# Designing a minibinder for a Tudor domain protein

A lysine in a loop of the target offers a binder two kinds of chemistry: a positive tip to pair with and a hydrocarbon stem to lie against. It belongs to the hypervirulence associated protein TUDOR domain-containing protein from Pseudomonadota, and the sequence shown may be a single domain of it.

Target sequence: MPLQSFKIGDIVSWNSEAGHVSGRIRAIHFTPFLVNGYQHHATLTEPQYEIESLKTAHIAFHKGSALTIGE

Starting minibinder: NEDEAAEAADAAEAAHLSLPEAVTDITNVFADMEDVLARLRSARLRRRIERRGERYYSRMQRYERARDLRGLKRLRRQLLRALRQYRRVVRNQ

In the starting design, the binder's helix 2 meets that lysine, target K7. Binder D32 forms a salt bridge with it, while binder N28 rests against it and hydrogen-bonds to the backbone of target I8. Binder T24 and T27 also touch I8. Further along, binder F30, E34 and L37, with E50 and Y57 from helix 3, face a patch made of target F30, T31, L44, T45, P47 and Y49.

All structures here are modeled, so every effect on binding is a prediction rather than a measurement. Each round makes one edit to the template, meaning the best design so far.

## 1. E50L

E50L, in binder helix 3, leaves predicted affinity about the same. The glutamate lies against target T45, and leucine keeps that contact while also reaching target L44. Binder L37, however, loses its own contact with L44, so one nonpolar contact may simply replace another. The template is unchanged.

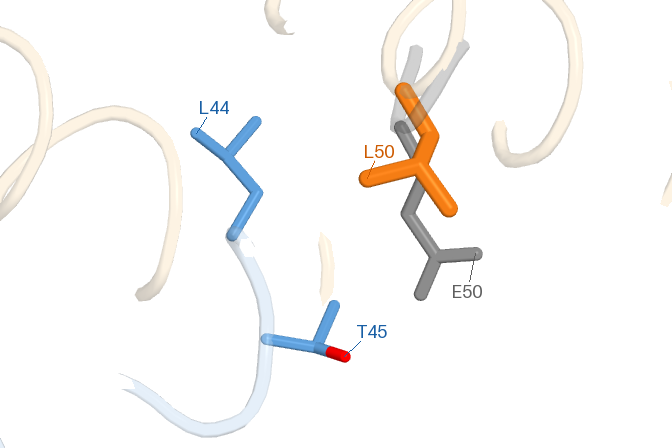
E50L near target L44 and T45, with the old side chain in gray, the new one in orange and target residues in blue. Dashes in these pictures mark polar contacts in a single prediction; the discussion ignores those that don't recur across predictions.

## 2. D35G

The predicted effect of D35G, in helix 2, is neutral. Aspartate only grazes target S5, and so does glycine, which suggests that the side chain contributes little in this template. The edit is not kept.

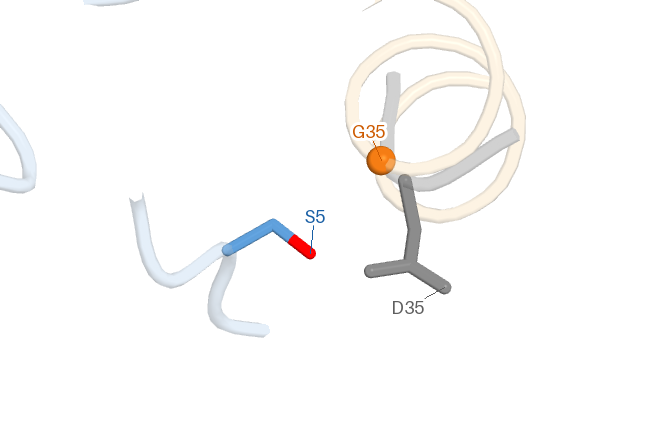
D35G beside target S5.

## 3. N28S

N28S, in helix 2, is predicted to diminish binding. Asparagine lies along target K7 and hydrogen-bonds to the I8 backbone. Serine is also polar but shorter, and may be unable to do both jobs. The variant has no reliable placement on the target, so its contacts are unknown. The template keeps N28.

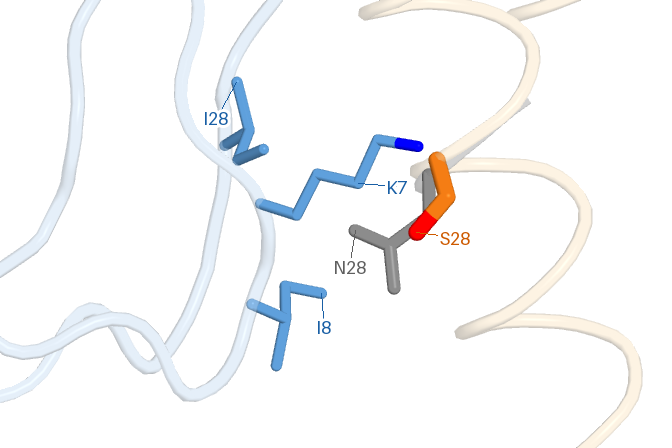
N28S with target K7, I8 and I28.

## 4. N28W

N28W is expected to hurt. A bulky indole replaces the small amide that reaches the target backbone at I8, and it could be hard to accommodate so near the main chain. That remains an inference, since the modeled complex is uncertain. The edit is dropped.

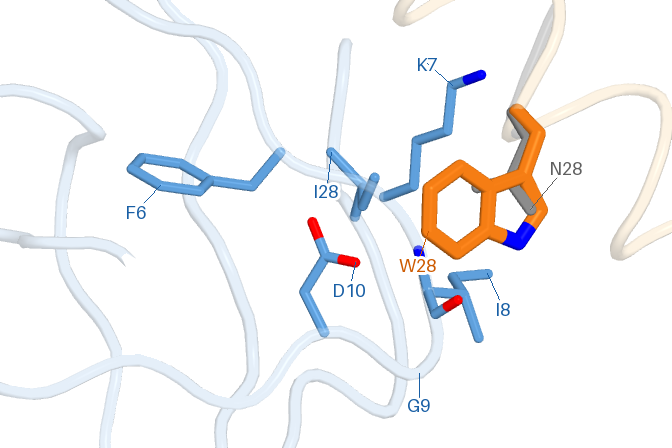
N28W laid onto the template's pose, with target F6, K7, I8, G9, D10 and I28.

## 5. N28H

With N28H, predicted affinity is lower. Histidine can donate and accept hydrogen bonds, as asparagine can, but its ring holds those atoms in a different geometry that may not suit target K7 and I8. No dependable pose shows what it touches, and asparagine stays.

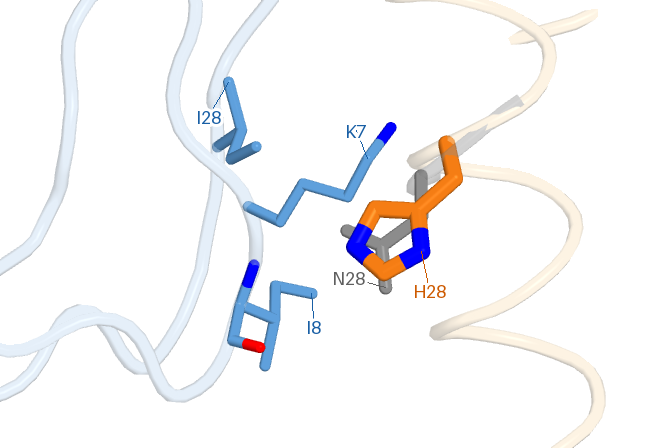
N28H alongside target K7, I8 and I28.

## 6. T24F

The predicted effect of T24F, a turn earlier in helix 2, is negative. Threonine sits against target I8, whereas the phenylalanine variant cannot be placed with confidence. An aromatic ring is chemically compatible with isoleucine, so size or shape may be the difficulty. T24 is retained.

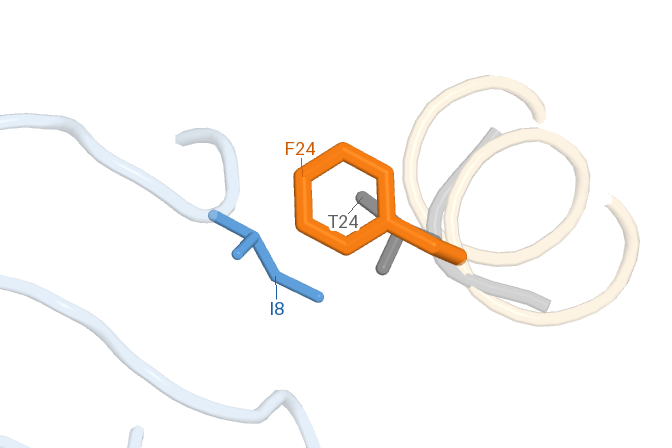
T24F next to target I8.

## 7. N28F

N28F is predicted to diminish binding. Phenylalanine has no side-chain group that could replace asparagine's hydrogen bond to target I8, and it needs more room. Either could matter, but the pose is too uncertain to separate them. The template stands.

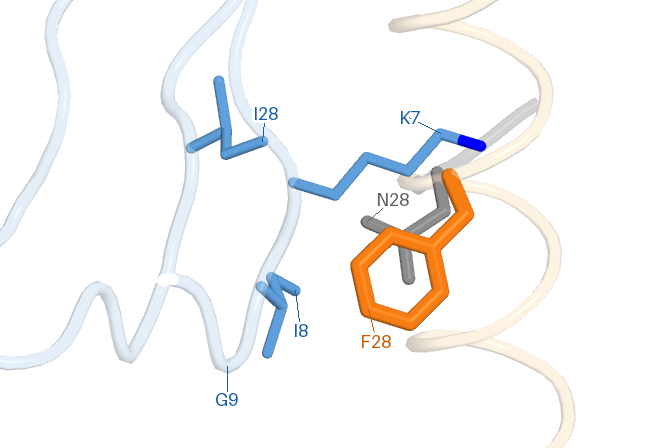
N28F overlaid on the template's pose, with target K7, I8, G9 and I28.

## 8. N28T

Predicted affinity is lower for N28T. Threonine is polar and close to asparagine in size, but it branches early and its hydroxyl has less reach. Its contacts cannot be read reliably. Together with serine, it suggests that being small and polar is not enough beside target K7 and I8. The edit is set aside.

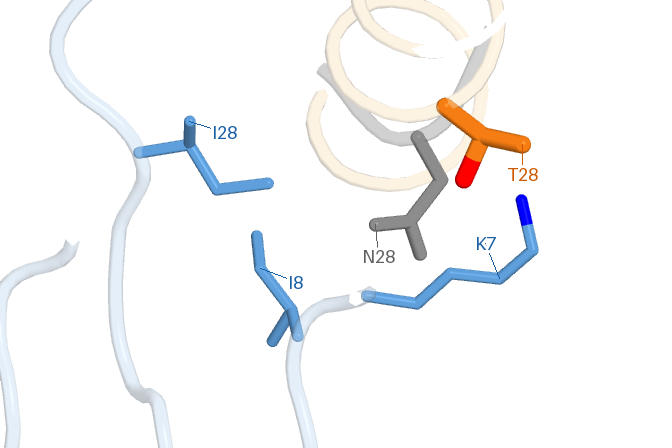
N28T near target K7, I8 and I28.

## 9. E50K

E50K is predicted to boost binding by a large margin. Lysine touches target T45, just as glutamate does. The new contacts appear one helical turn away, where binder E54 settles against target T43 and L44 and hydrogen-bonds to the L44 backbone.

Side chains four positions apart share a face of a helix, so replacing a repelling glutamate with lysine may help position E54. This reading fits the neutral result for leucine, which removes the negative charge without supplying a positive one. E50K enters the template.

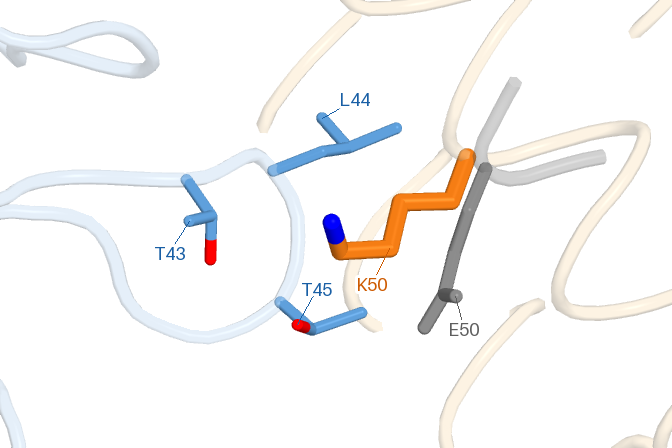
E50K with target T43, L44 and T45.

## 10. F30L

F30L, in binder helix 2, is expected to help. The binder's phenylalanine contacts target F30 and L44, while leucine here contacts only target F30. Binder E34 also loses its hydrogen bond to target Y49, and binder L37 its contact with target L44. These losses do not explain the gain, although a smaller nonpolar side chain may fit more easily. The template now carries E50K and F30L.

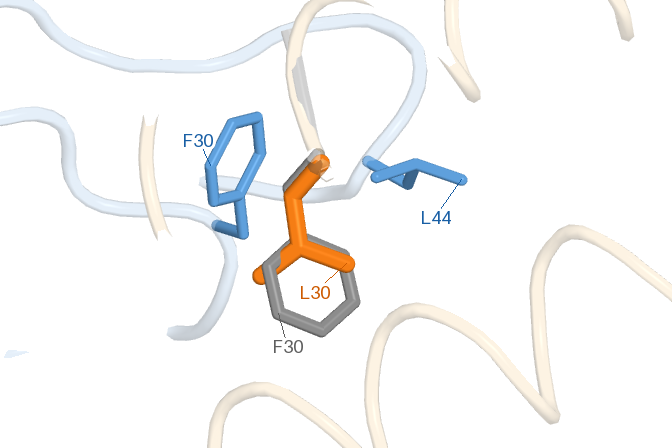
The binder edit F30L beside target F30 and L44.

## 11. S58R

S58R, in helix 3, makes no appreciable difference to predicted binding. Serine only brushes target T31, and arginine does no more despite its length and charge. The position appears peripheral, and serine stays.

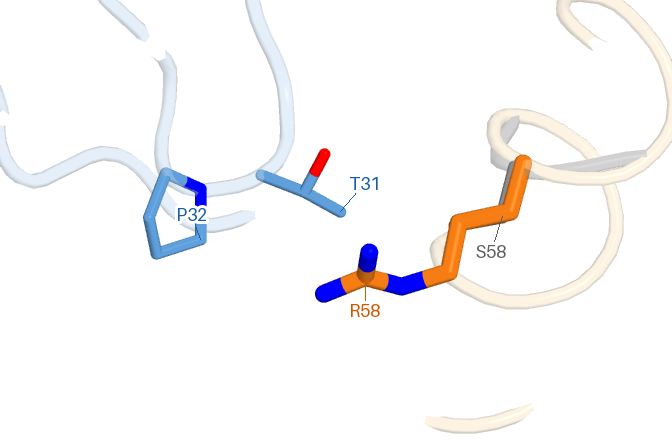
S58R near target T31 and P32.

## 12. A38R

Predicted affinity holds steady with A38R, in helix 2. Alanine has no consistent contact with the target, whereas arginine hydrogen-bonds to the backbone of target T45. Binder E34 also shifts from target P47 to L44. The new bond may only repay the cost of ordering a flexible side chain and stripping its water. The edit is not carried forward.

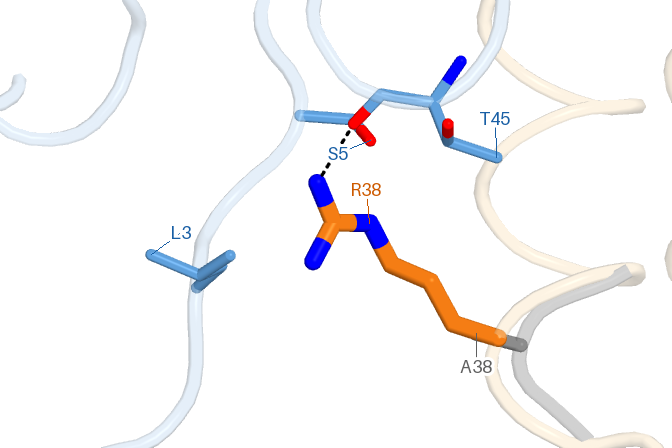
A38R with target L3, S5 and T45.

## 13. N28I

The predicted effect of N28I is strongly negative. Isoleucine is branched and wholly nonpolar, so its side chain cannot reproduce asparagine's hydrogen bond to the backbone of target I8. That loss is a plausible cause, though the variant gives no trustworthy pose to inspect. N28 remains.

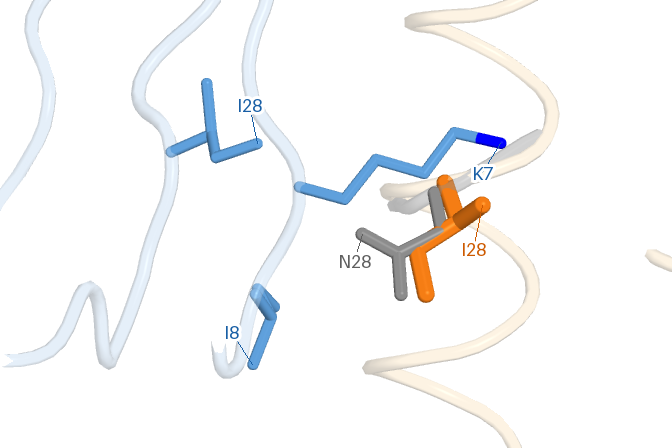
N28I laid onto the template's pose, with target K7, I8 and I28.

## 14. E34A

With E34A, in helix 2, predicted affinity is higher. Glutamate lies against target P47, while alanine meets target L44 instead, and binder K50 loses its contact with target T45. A methyl group plausibly suits this nonpolar neighborhood better than a carboxylate, especially one that no longer bonds to target Y49. E34A joins E50K and F30L in the template.

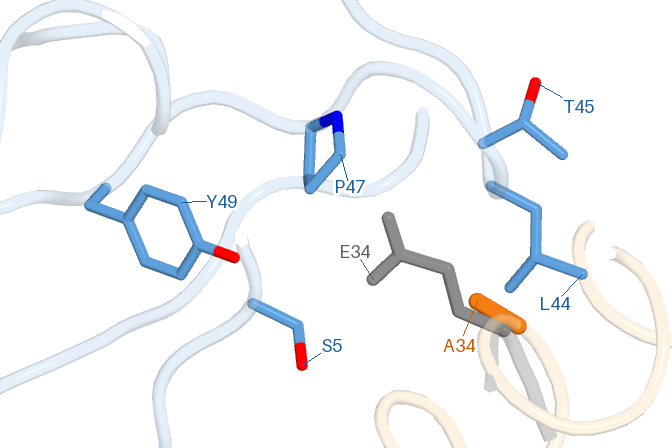
E34A among target S5, L44, T45, P47 and Y49.

## 15. L37I

L37I, in helix 2, is expected neither to help nor to hurt. Both isomers rest against target T45, so the position seems tolerant of where the side chain branches. Binder Y57 loses contact with target H29 at no evident net cost. The template keeps leucine.

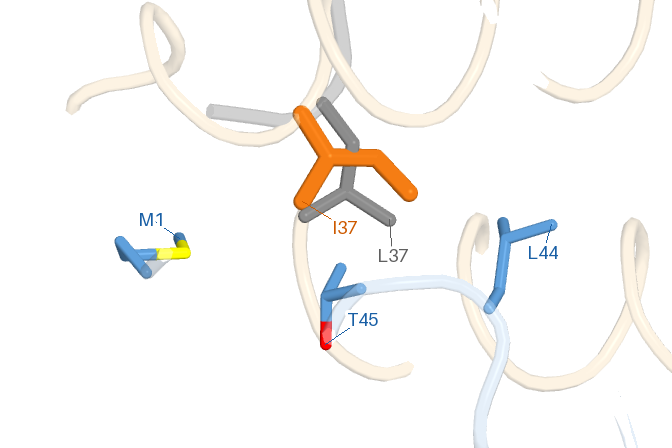
L37I with target M1, L44 and T45.

## 16. N28E

N28E is predicted to diminish binding sharply. Glutamate only skims target K7 and I8, giving up asparagine's packing and backbone hydrogen bond, and binder A31 also loses contact with K7. A negative charge might look attractive beside lysine, but binder D32 already provides one, and a carboxylate cannot donate a hydrogen bond as an amide can. The edit is not kept.

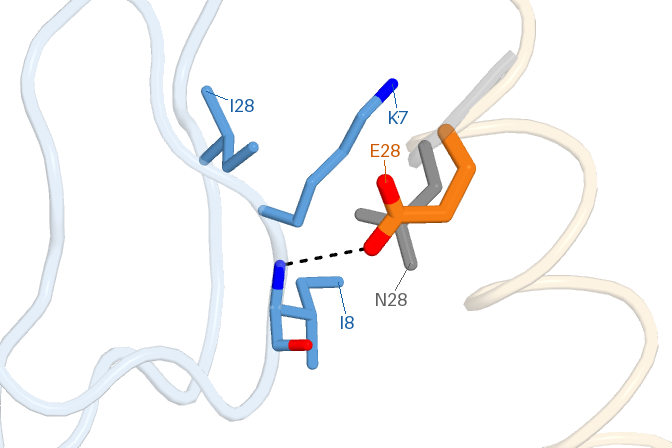
N28E beside target K7, I8 and I28.

## The best design of the series

The top-ranked design combines F30L, E34A and E50K. Its predicted affinity is far higher than that of the start, and its interface is modeled with confidence.

Final sequence: NEDEAAEAADAAEAAHLSLPEAVTDITNVLADMADVLARLRSARLRRRIKRRGERYYSRMQRYERARDLRGLKRLRRQLLRALRQYRRVVRNQ

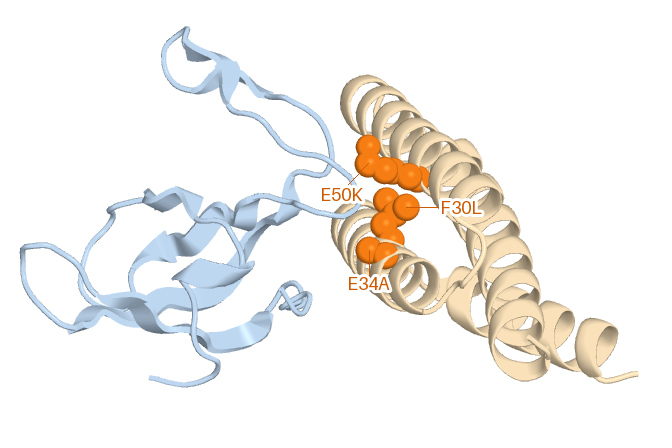
The whole final complex, with the target in pale blue, the binder in pale orange and the side chains changed by F30L, E34A and E50K as orange spheres.

## What this target wants from a binder

Around target K7 and I8, the predictions favor asparagine at binder position 28, where it both lies against the lysine and bonds to the backbone. Binder D32 pairs with K7, A31 rests against it, and T24 and T27 cover I8. The roles of T27, A31 and D32 come from modeled contacts alone, since no edit tests them.

Opposite target F30 and L44, the predictions favor modest nonpolar side chains: leucine over phenylalanine at binder position 30 and, with that leucine present, alanine over glutamate at 34. Either leucine or isoleucine serves at binder position 37, against target T45.

On helix 3, they favor lysine at position 50, perhaps because it helps binder E54 reach the backbone of target L44. In the final model, K50 touches target T43, while binder Y57 bonds to the backbone of target I28 and lies across target H29, F30 and T31.

The changes to avoid are phenylalanine at binder position 24 and replacement of N28, where shorter, aromatic, branched and acidic side chains all lower predicted affinity. Arginine at 38 or 58 and glycine at 35 bring no predicted benefit. The predictions favor side chains that fit their surroundings, and an added contact alone does not ensure a gain.